# Substitutions in a nanobody against a phage ABA sandwich domain-containing protein

The target was a bacterial phage ABA sandwich domain-containing protein.

Target sequence: MHPEIRKILSQKDIEWYGDLEDDCSARWAGLILRAEMMDDDRWWWAVSDAKNDLLEIDSSNNHDLICKTATSARTRAETAAKEYIHSFLGL

Starting nanobody, numbered sequentially along the chain: QVQLQESGGGLVQAGGSLRLSCAASGSLGSDYAAGWYRQAPGKEREQVAGITSDGSTNYADSVKGRFTISRDNDTVYLQMNSLKPEDTAVYYCAALVLYRSGGPTLDLYWGQGTQVTVSS

Predicted complex (target, then binder):
Amino acid sequence: MHPEIRKILSQKDIEWYGDLEDDCSARWAGLILRAEMMDDDRWWWAVSDAKNDLLEIDSSNNHDLICKTATSARTRAETAAKEYIHSFLGL
Amino acid sequence: QVQLQESGGGLVQAGGSLRLSCAASGSLGSDYAAGWYRQAPGKEREQVAGITSDGSTNYADSVKGRFTISRDNDTVYLQMNSLKPEDTAVYYCAALVLYRSGGPTLDLYWGQGTQVTVSS
């Protein structure tokens, strides 16, 4: 992996927009990250291609752990996005 | 803003060859990783081949020895030899580009895909 890519994956804070306690999104590395409150202690998150919103990369629906807070949902989305970029092309 | 466009897909008989090309609408610079992915009906998209900015390559076990990835400036190629019916899929080009201006950022670009059909 290129050393600068490794630094970006470990150090860059991802900026989120919208209502951080209800429905928010971020754009990072050509991806769209979403976090949305379903119920008071149940959050949905997803990562998709920014240029093709039909291409879902990952989401909370593919995992057993329920995100109970906005922060947890955003953290899970960020982790999935970073893991996807890290694994890109076997890097 | 870069757009990727694949070409070279089509119908080919088993044992045949195809060469896919992925052209960028602008400069990718020297600091990009690129690759080819494929998705067959009812299957997940899988990495087929990748190439890093320093020229290192990686291949899925199912295509190793048959497929070769290469790049020339802002064009990425996939040479596919000894094609099998199980290689039938939509093939996607992707590039992960490092931009240094204004602080380092990453951007992932995907092409629209090209159909490869291998008949028995």
């Amino acid at each position: 992996m290129h050393p600068e890519i490794r630094k970006i994956l470990s150090q860059k804070d991802i900026e989120w927009y919208g209502d951080l306690e209800d429905d928010c999104s971020a754009r990072w590395a050509g991806l769209i990250l979403r976090a949305e409150m379903m119920d008071d202690d149940r959050w949905w998150w997803a990562v998709s291609d920014a240029k093709n919103d039909l291409l879902e990369i990952d989401s909370s629906n593919n995992h057993d752990l329920i995100c109970k807070t906005a922060t947890s949902a955003r953290t899970r989305a960020e982790t999935a996005a970073k893991e996807y970029i890290h694994s890109f092309l076997g890097l | 803003q870069v757009q990727l466009q694949e070409s070279g897909g089509g119908l080919v008989q088993a044992g045949g060859s195809l060469r896919l090309s992925c052209a960028a609408s602008g400069s990718l610079g020297s600091d990009y990783a690129a690759g080819w992915y494929r998705q067959a009906p009812g299957k997940e998209r899988e990495q087929v081949a990748g190439i890093t900015s320093d020229g290192s390559t990686n291949y899925a076990d199912s295509v190793k020895g048959r497929f070769t990835i290469s790049r020339d400036n802002d064009t990425v190629y996939l040479q596919m030899n000894s094609l099998k019916p199980e290689d039938t899929a939509v093939y996607y080009c992707a590039a992960l580009v490092l931009y240094r201006s204004g602080g380092p950022t990453l951007d992932l670009y995907w092409g629209q895909g090209t159909q490869v059909t291998v008949s028995s």

All structures and binding effects described here were inferred by computation, and none was measured.

Round 1. G35L+T105V changed the nanobody's G35 in CDR1, which had no steady target contact, and T105 in CDR3, which grazed target I8. Predicted binding was reduced, and the starting design was kept. The variant could not be placed reliably on the target, leaving no contacts to explain the drop.

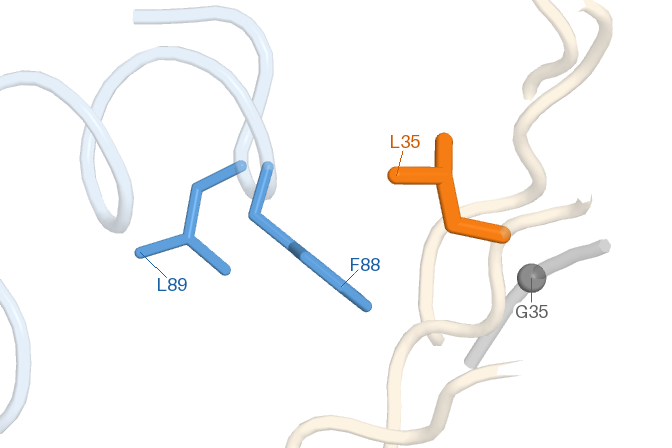
G35L near target F88 and L89, with the old side chain gray, the new one orange and target residues blue. Only one of the repeated predictions is pictured each time, with dashes for its possible hydrogen bonds; the text counts only contacts that most of the models share.

Round 2. A33V+L98N replaced A33 in CDR1, lightly touching target F88 and L89, and L98 in CDR3, resting against target E4. Computed binding stayed about level, and the pair was dropped. In a shifted pose, V33 met E4 and N98 hydrogen-bonded to target K12, while binder R100 lost its bonds to target H2 and E4. Gains and losses may have cancelled.

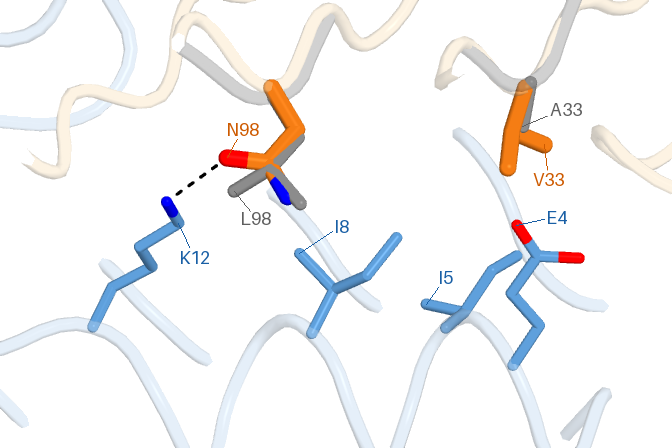
A33V+L98N with target E4, I5, I8 and K12, the old binder overlaid on the new pose.

Round 3. N58I altered a CDR2 residue that skimmed target L89 and G90. Predicted affinity was essentially unchanged, so N58 stayed. Isoleucine settled against G90, but a loop glycine probably offered little surface to bury.

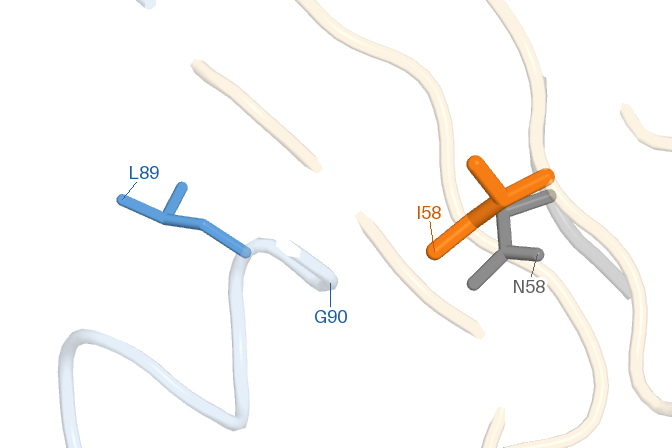
N58I beside target L89 and G90.

Round 4. A95Y enlarged a CDR3 alanine in marginal contact with target F88. The variant was predicted to bind about as tightly as the starting design and was set aside. Tyrosine found no lasting target contact, suggesting that its ring lay outside the interface.

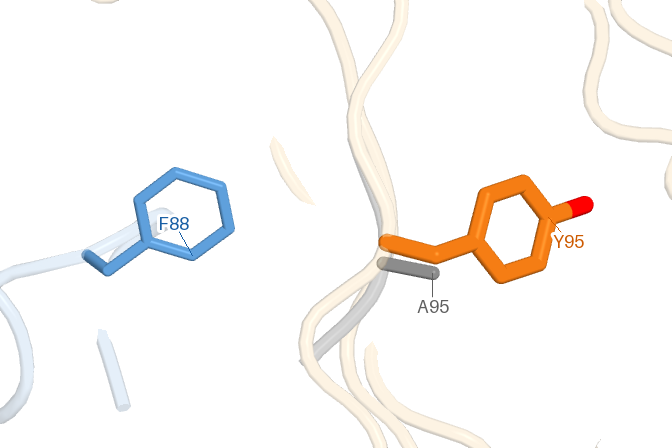
A95Y beside target F88.

Round 5. T105Y+D107K changed CDR3 residues that brushed target I8 and target A29 and G30, respectively. Predicted binding hardly moved, and neither was retained. The new side chains remained just as peripheral, which may explain the tolerance, although binder L106 lost target A29 and binder Y109 lost target K51.

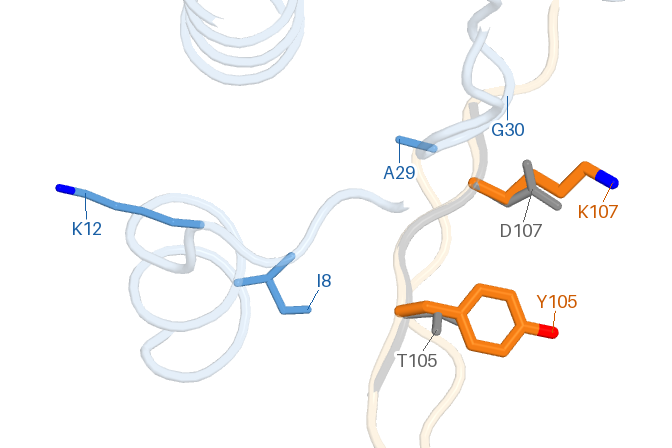
T105Y+D107K with target I8, K12, A29 and G30.

Round 6. L96M replaced a CDR3 leucine lying against the target's helical I85 and F88. Computed binding went up, making this the best design so far. Methionine touched target I5 and F88, and binder L106 picked up I85, though some other contacts lapsed. The flexible, unbranched chain probably fitted better between these hydrophobic residues.

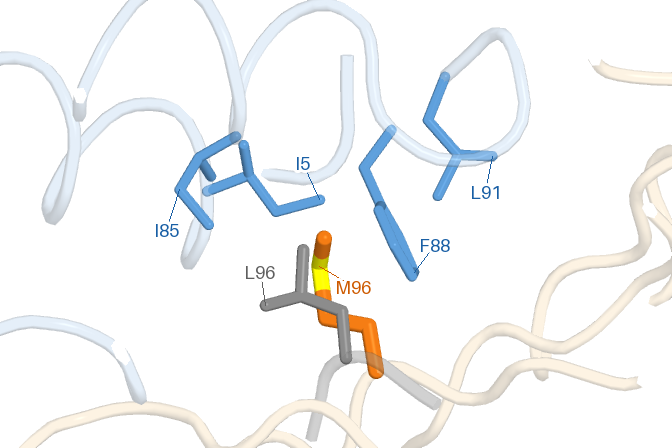
L96M among target I5, I85, F88 and L91.

Round 7. Y99I+P104R changed CDR3 residues with no steady target contact in the best design so far. Predicted affinity was about the same, and the pair was not carried forward. I99 stayed unengaged, while R104 formed a salt bridge with target E4. It also approached target K7, whose positive charge may have offset the gain.

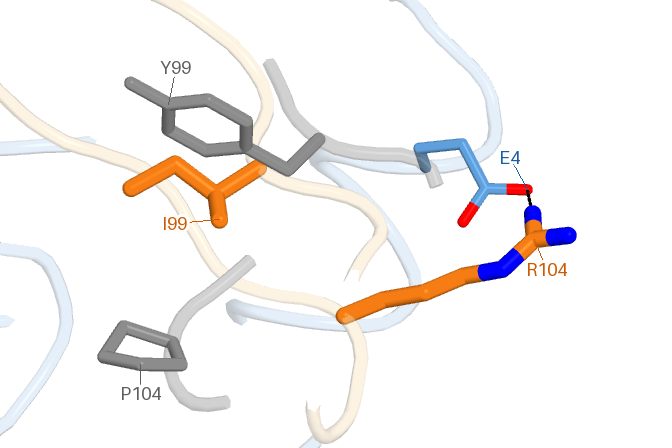
Y99I+P104R with target E4, the old binder overlaid on the new pose.

Round 8. A33D+L98W replaced A33, now against target L91, and L98, against target H2 and I5. The variant was far less likely to bind, by the model, and was discarded. No dependable pose emerged. A charge beside nonpolar residues or an oversized ring could have been responsible, but their effects were not separated.

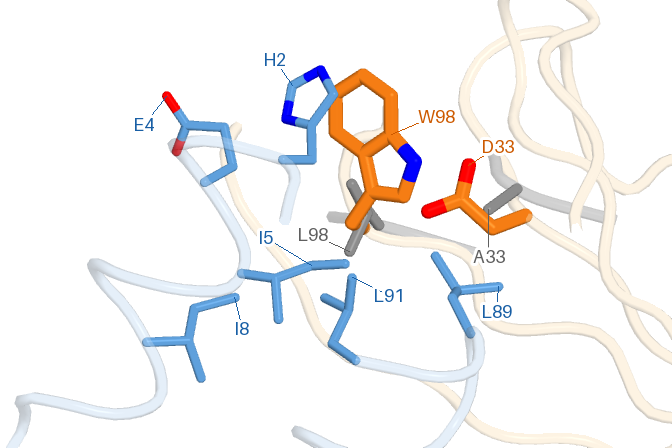
A33D+L98W with target H2, E4, I5, I8, L89 and L91.

Round 9. D31Y+L108Y changed D31 in CDR1, hydrogen-bonded to target H2, and L108 in CDR3, seated on target Y84, I85 and F88. Predicted binding was improved, and both were carried forward. Y31 had no steady contact. Y108 kept leucine's hydrophobic partners, added target G30 and L31, and hydrogen-bonded to the target A29 backbone, while its own backbone bonded to target K51. This wider reach plausibly helped, though the round did not isolate it.

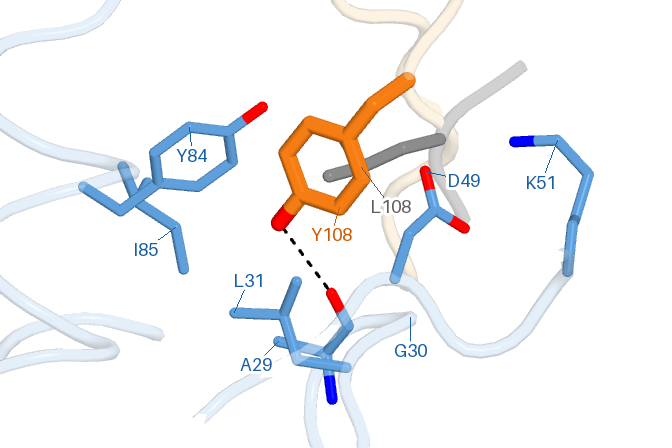
L108Y with target A29, G30, L31, K51, Y84 and I85.

Round 10. Y108I removed the ring spanning the target's A29 loop and Y84 helix. Predicted affinity was lower, so tyrosine stayed. Isoleucine held target Y84, I85, F88 and K51 but lost G30, L31 and the A29 hydrogen bond, suggesting that tyrosine's length and hydroxyl mattered.

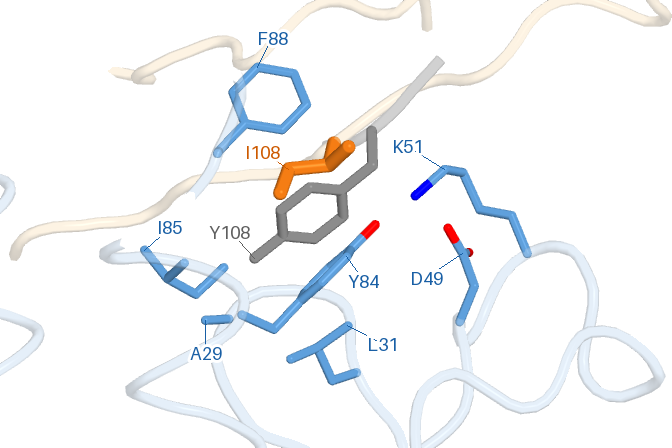
Y108I with target A29, L31, K51, Y84, I85 and F88.

Round 11. A95G+L106H changed A95, at the edge of target F88, and CDR3's L106, nestled among target I5, I8, A29 and I85. Computed binding went down sharply, and the pair was rejected. The model gave no trustworthy pose. Polar histidine may have suited that hydrophobic patch poorly, or glycine may have loosened CDR3.

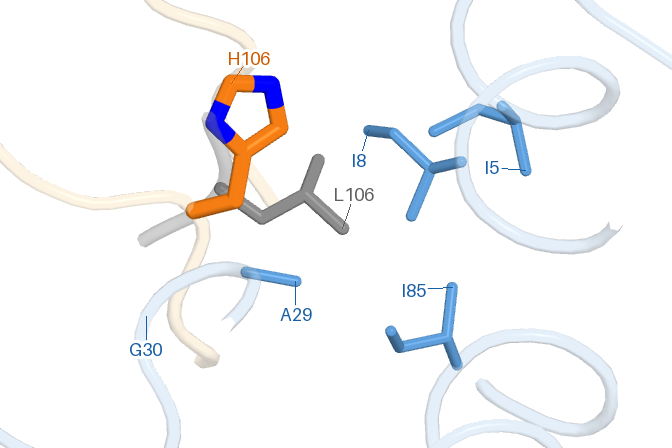
L106H overlaid on the earlier design's pose, with target I5, I8, A29, G30 and I85.

Round 12. L106W changed only the leucine among target I5, I8, A29 and I85. The variant was predicted to bind much more weakly, and L106 was kept. No reliable placement was found. Since tryptophan is also hydrophobic, its bulk or shape was the likely problem.

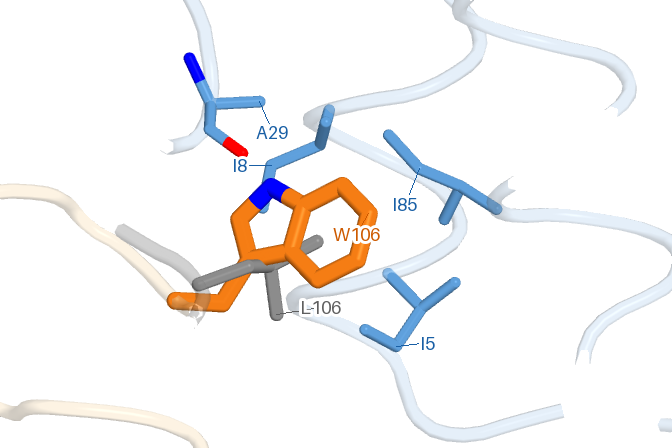
L106W overlaid on the earlier design's pose, with target I5, I8, A29 and I85.

Round 13. P104G+D107Y replaced P104, then touching target E4, and D107, salt-bridged to target K51. Predicted affinity was higher, and this became the best design so far. Local contacts did not explain it: G104 only grazed target I8 and A29, and Y107 grazed K51. Elsewhere, binder A33 met target F88, while framework Y37 and Q47 traded contacts with target L89 for hydrogen bonds to the target S87 backbone. The altered loop may have let the nanobody seat better.

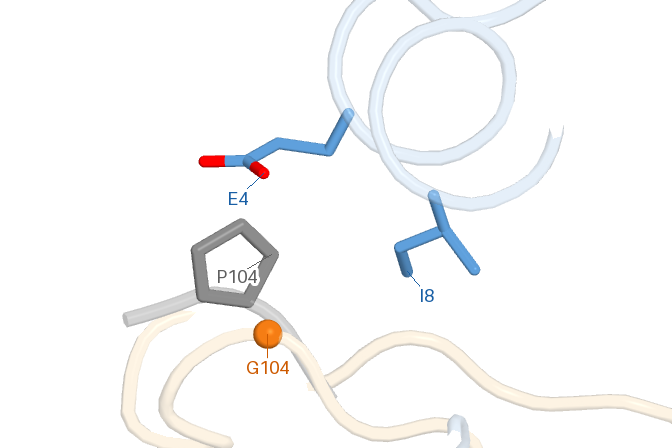
P104G near target E4 and I8.

Round 14. M96L restored leucine where methionine now contacted target I85, F88 and L89. Predicted binding was greatly reduced, so M96 remained. Leucine retained only F88, and CDR1 contacts rearranged, with binder Y32 replacing Y31 at target H2 and I5. As in round 6, methionine's reach and flexibility seemed to suit this site.

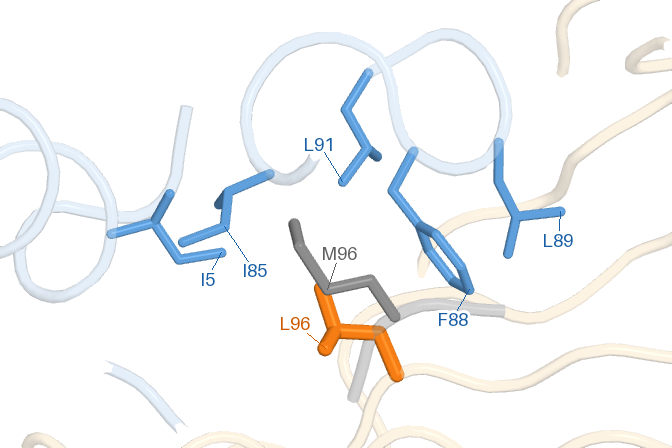
M96L among target I5, I85, F88, L89 and L91.

Round 15. Y31N+G104P replaced Y31, by now lying against target H2 and I5, and G104, faintly touching target I8 and A29. Computed binding went down steeply, and neither was adopted. N31 touched and hydrogen-bonded to H2 but missed I5, while P104 just reached target E4. Lost aromatic packing, a stiffer CDR3 or both could account for the drop.

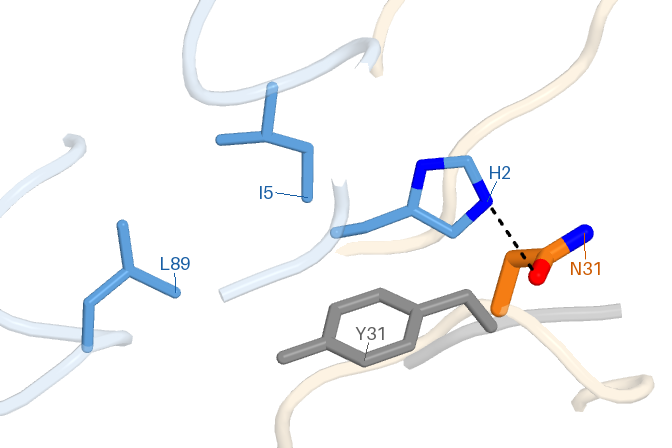
Y31N with target H2, I5 and L89.

Round 16. Y108M replaced the tyrosine engaging target A29, G30, L31, K51, Y84, I85 and F88. Predicted affinity was far lower, and Y108 was retained. Methionine touched only L31, Y84 and F88, without the hydrogen bonds. Together with the leucine and isoleucine versions, this suggested that hydrophobicity alone could not match tyrosine.

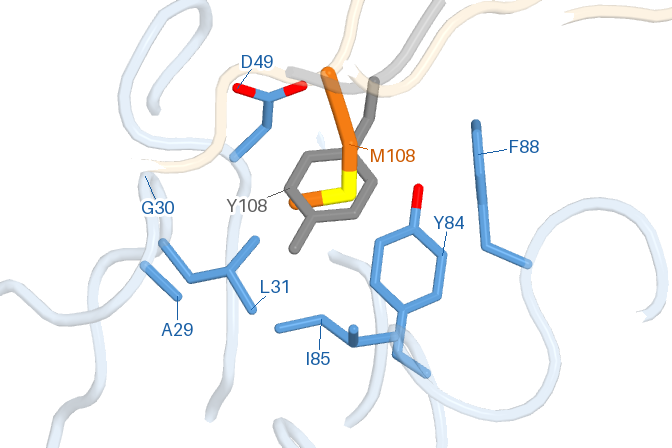
Y108M with target A29, G30, L31, Y84, I85 and F88.

Round 17. L98G+L106F changed L98, against target H2 and E4, and L106, against target I8, A29 and I85. By the model, the variant was much less likely to bind, and it was dropped. G98 had no steady contact. F106 touched target I5, I8 and A29, with a backbone hydrogen bond to A29, but lost I85. Either the missing side chain at 98 or the ring at 106 may have been costly.

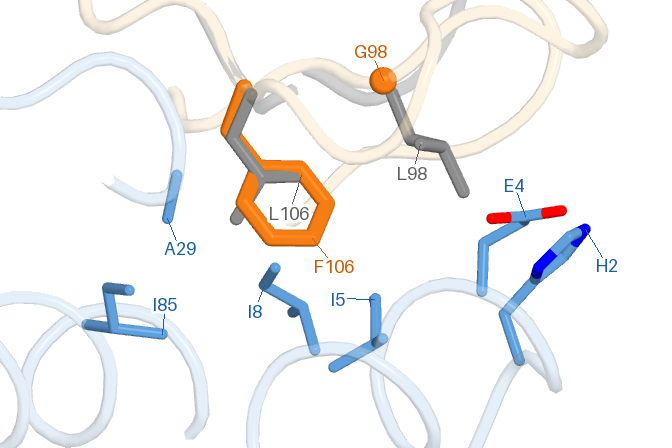
L98G+L106F with target H2, E4, I5, I8, A29 and I85.

The best design overall came from round 13, carried D31Y+L96M+P104G+D107Y+L108Y, and was predicted to bind far more tightly than the start, with a confidently modelled interface.

Final sequence: QVQLQESGGGLVQAGGSLRLSCAASGSLGSYYAAGWYRQAPGKEREQVAGITSDGSTNYADSVKGRFTISRDNDTVYLQMNSLKPEDTAVYYCAAMVLYRSGGGTLYYYWGQGTQVTVSS

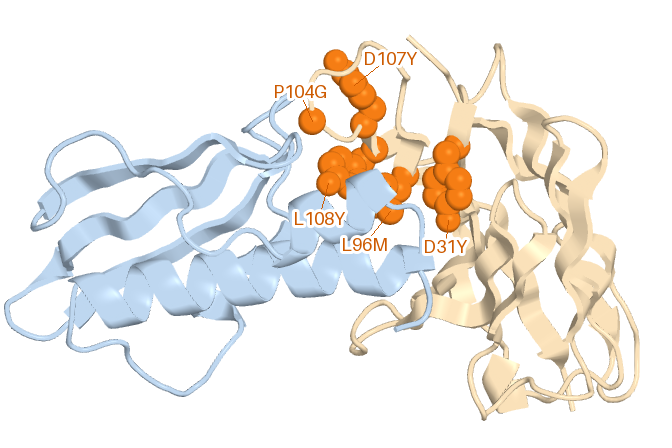
The final complex, with the target pale blue, the binder pale orange and side chains that differ from the start as orange spheres.

The predictions favored a binder whose CDR3 covered the target's hydrophobic helical residues I8, Y84, I85, F88 and L89. The clearest preferences were flexible methionine at binder position 96, leucine at 106, and tyrosine at 108, which combined ring packing with a hydrogen bond to the target backbone. Binder Y31 and L98 covered the target's H2, E4 and I5, while framework Y37, Q47 and W110 added hydrogen bonds. Y31, G104 and Y107 were favored only in combinations, so their separate contributions remained uncertain.

The predictions disfavored leucine at 96, tryptophan at 106, and isoleucine or methionine at 108. Paired substitutions also cautioned, less directly, against other rings at 106, aspartate at 33, and glycine or tryptophan at 98. Added hydrophobic bulk at the peripheral positions 58 and 95 brought no predicted gain.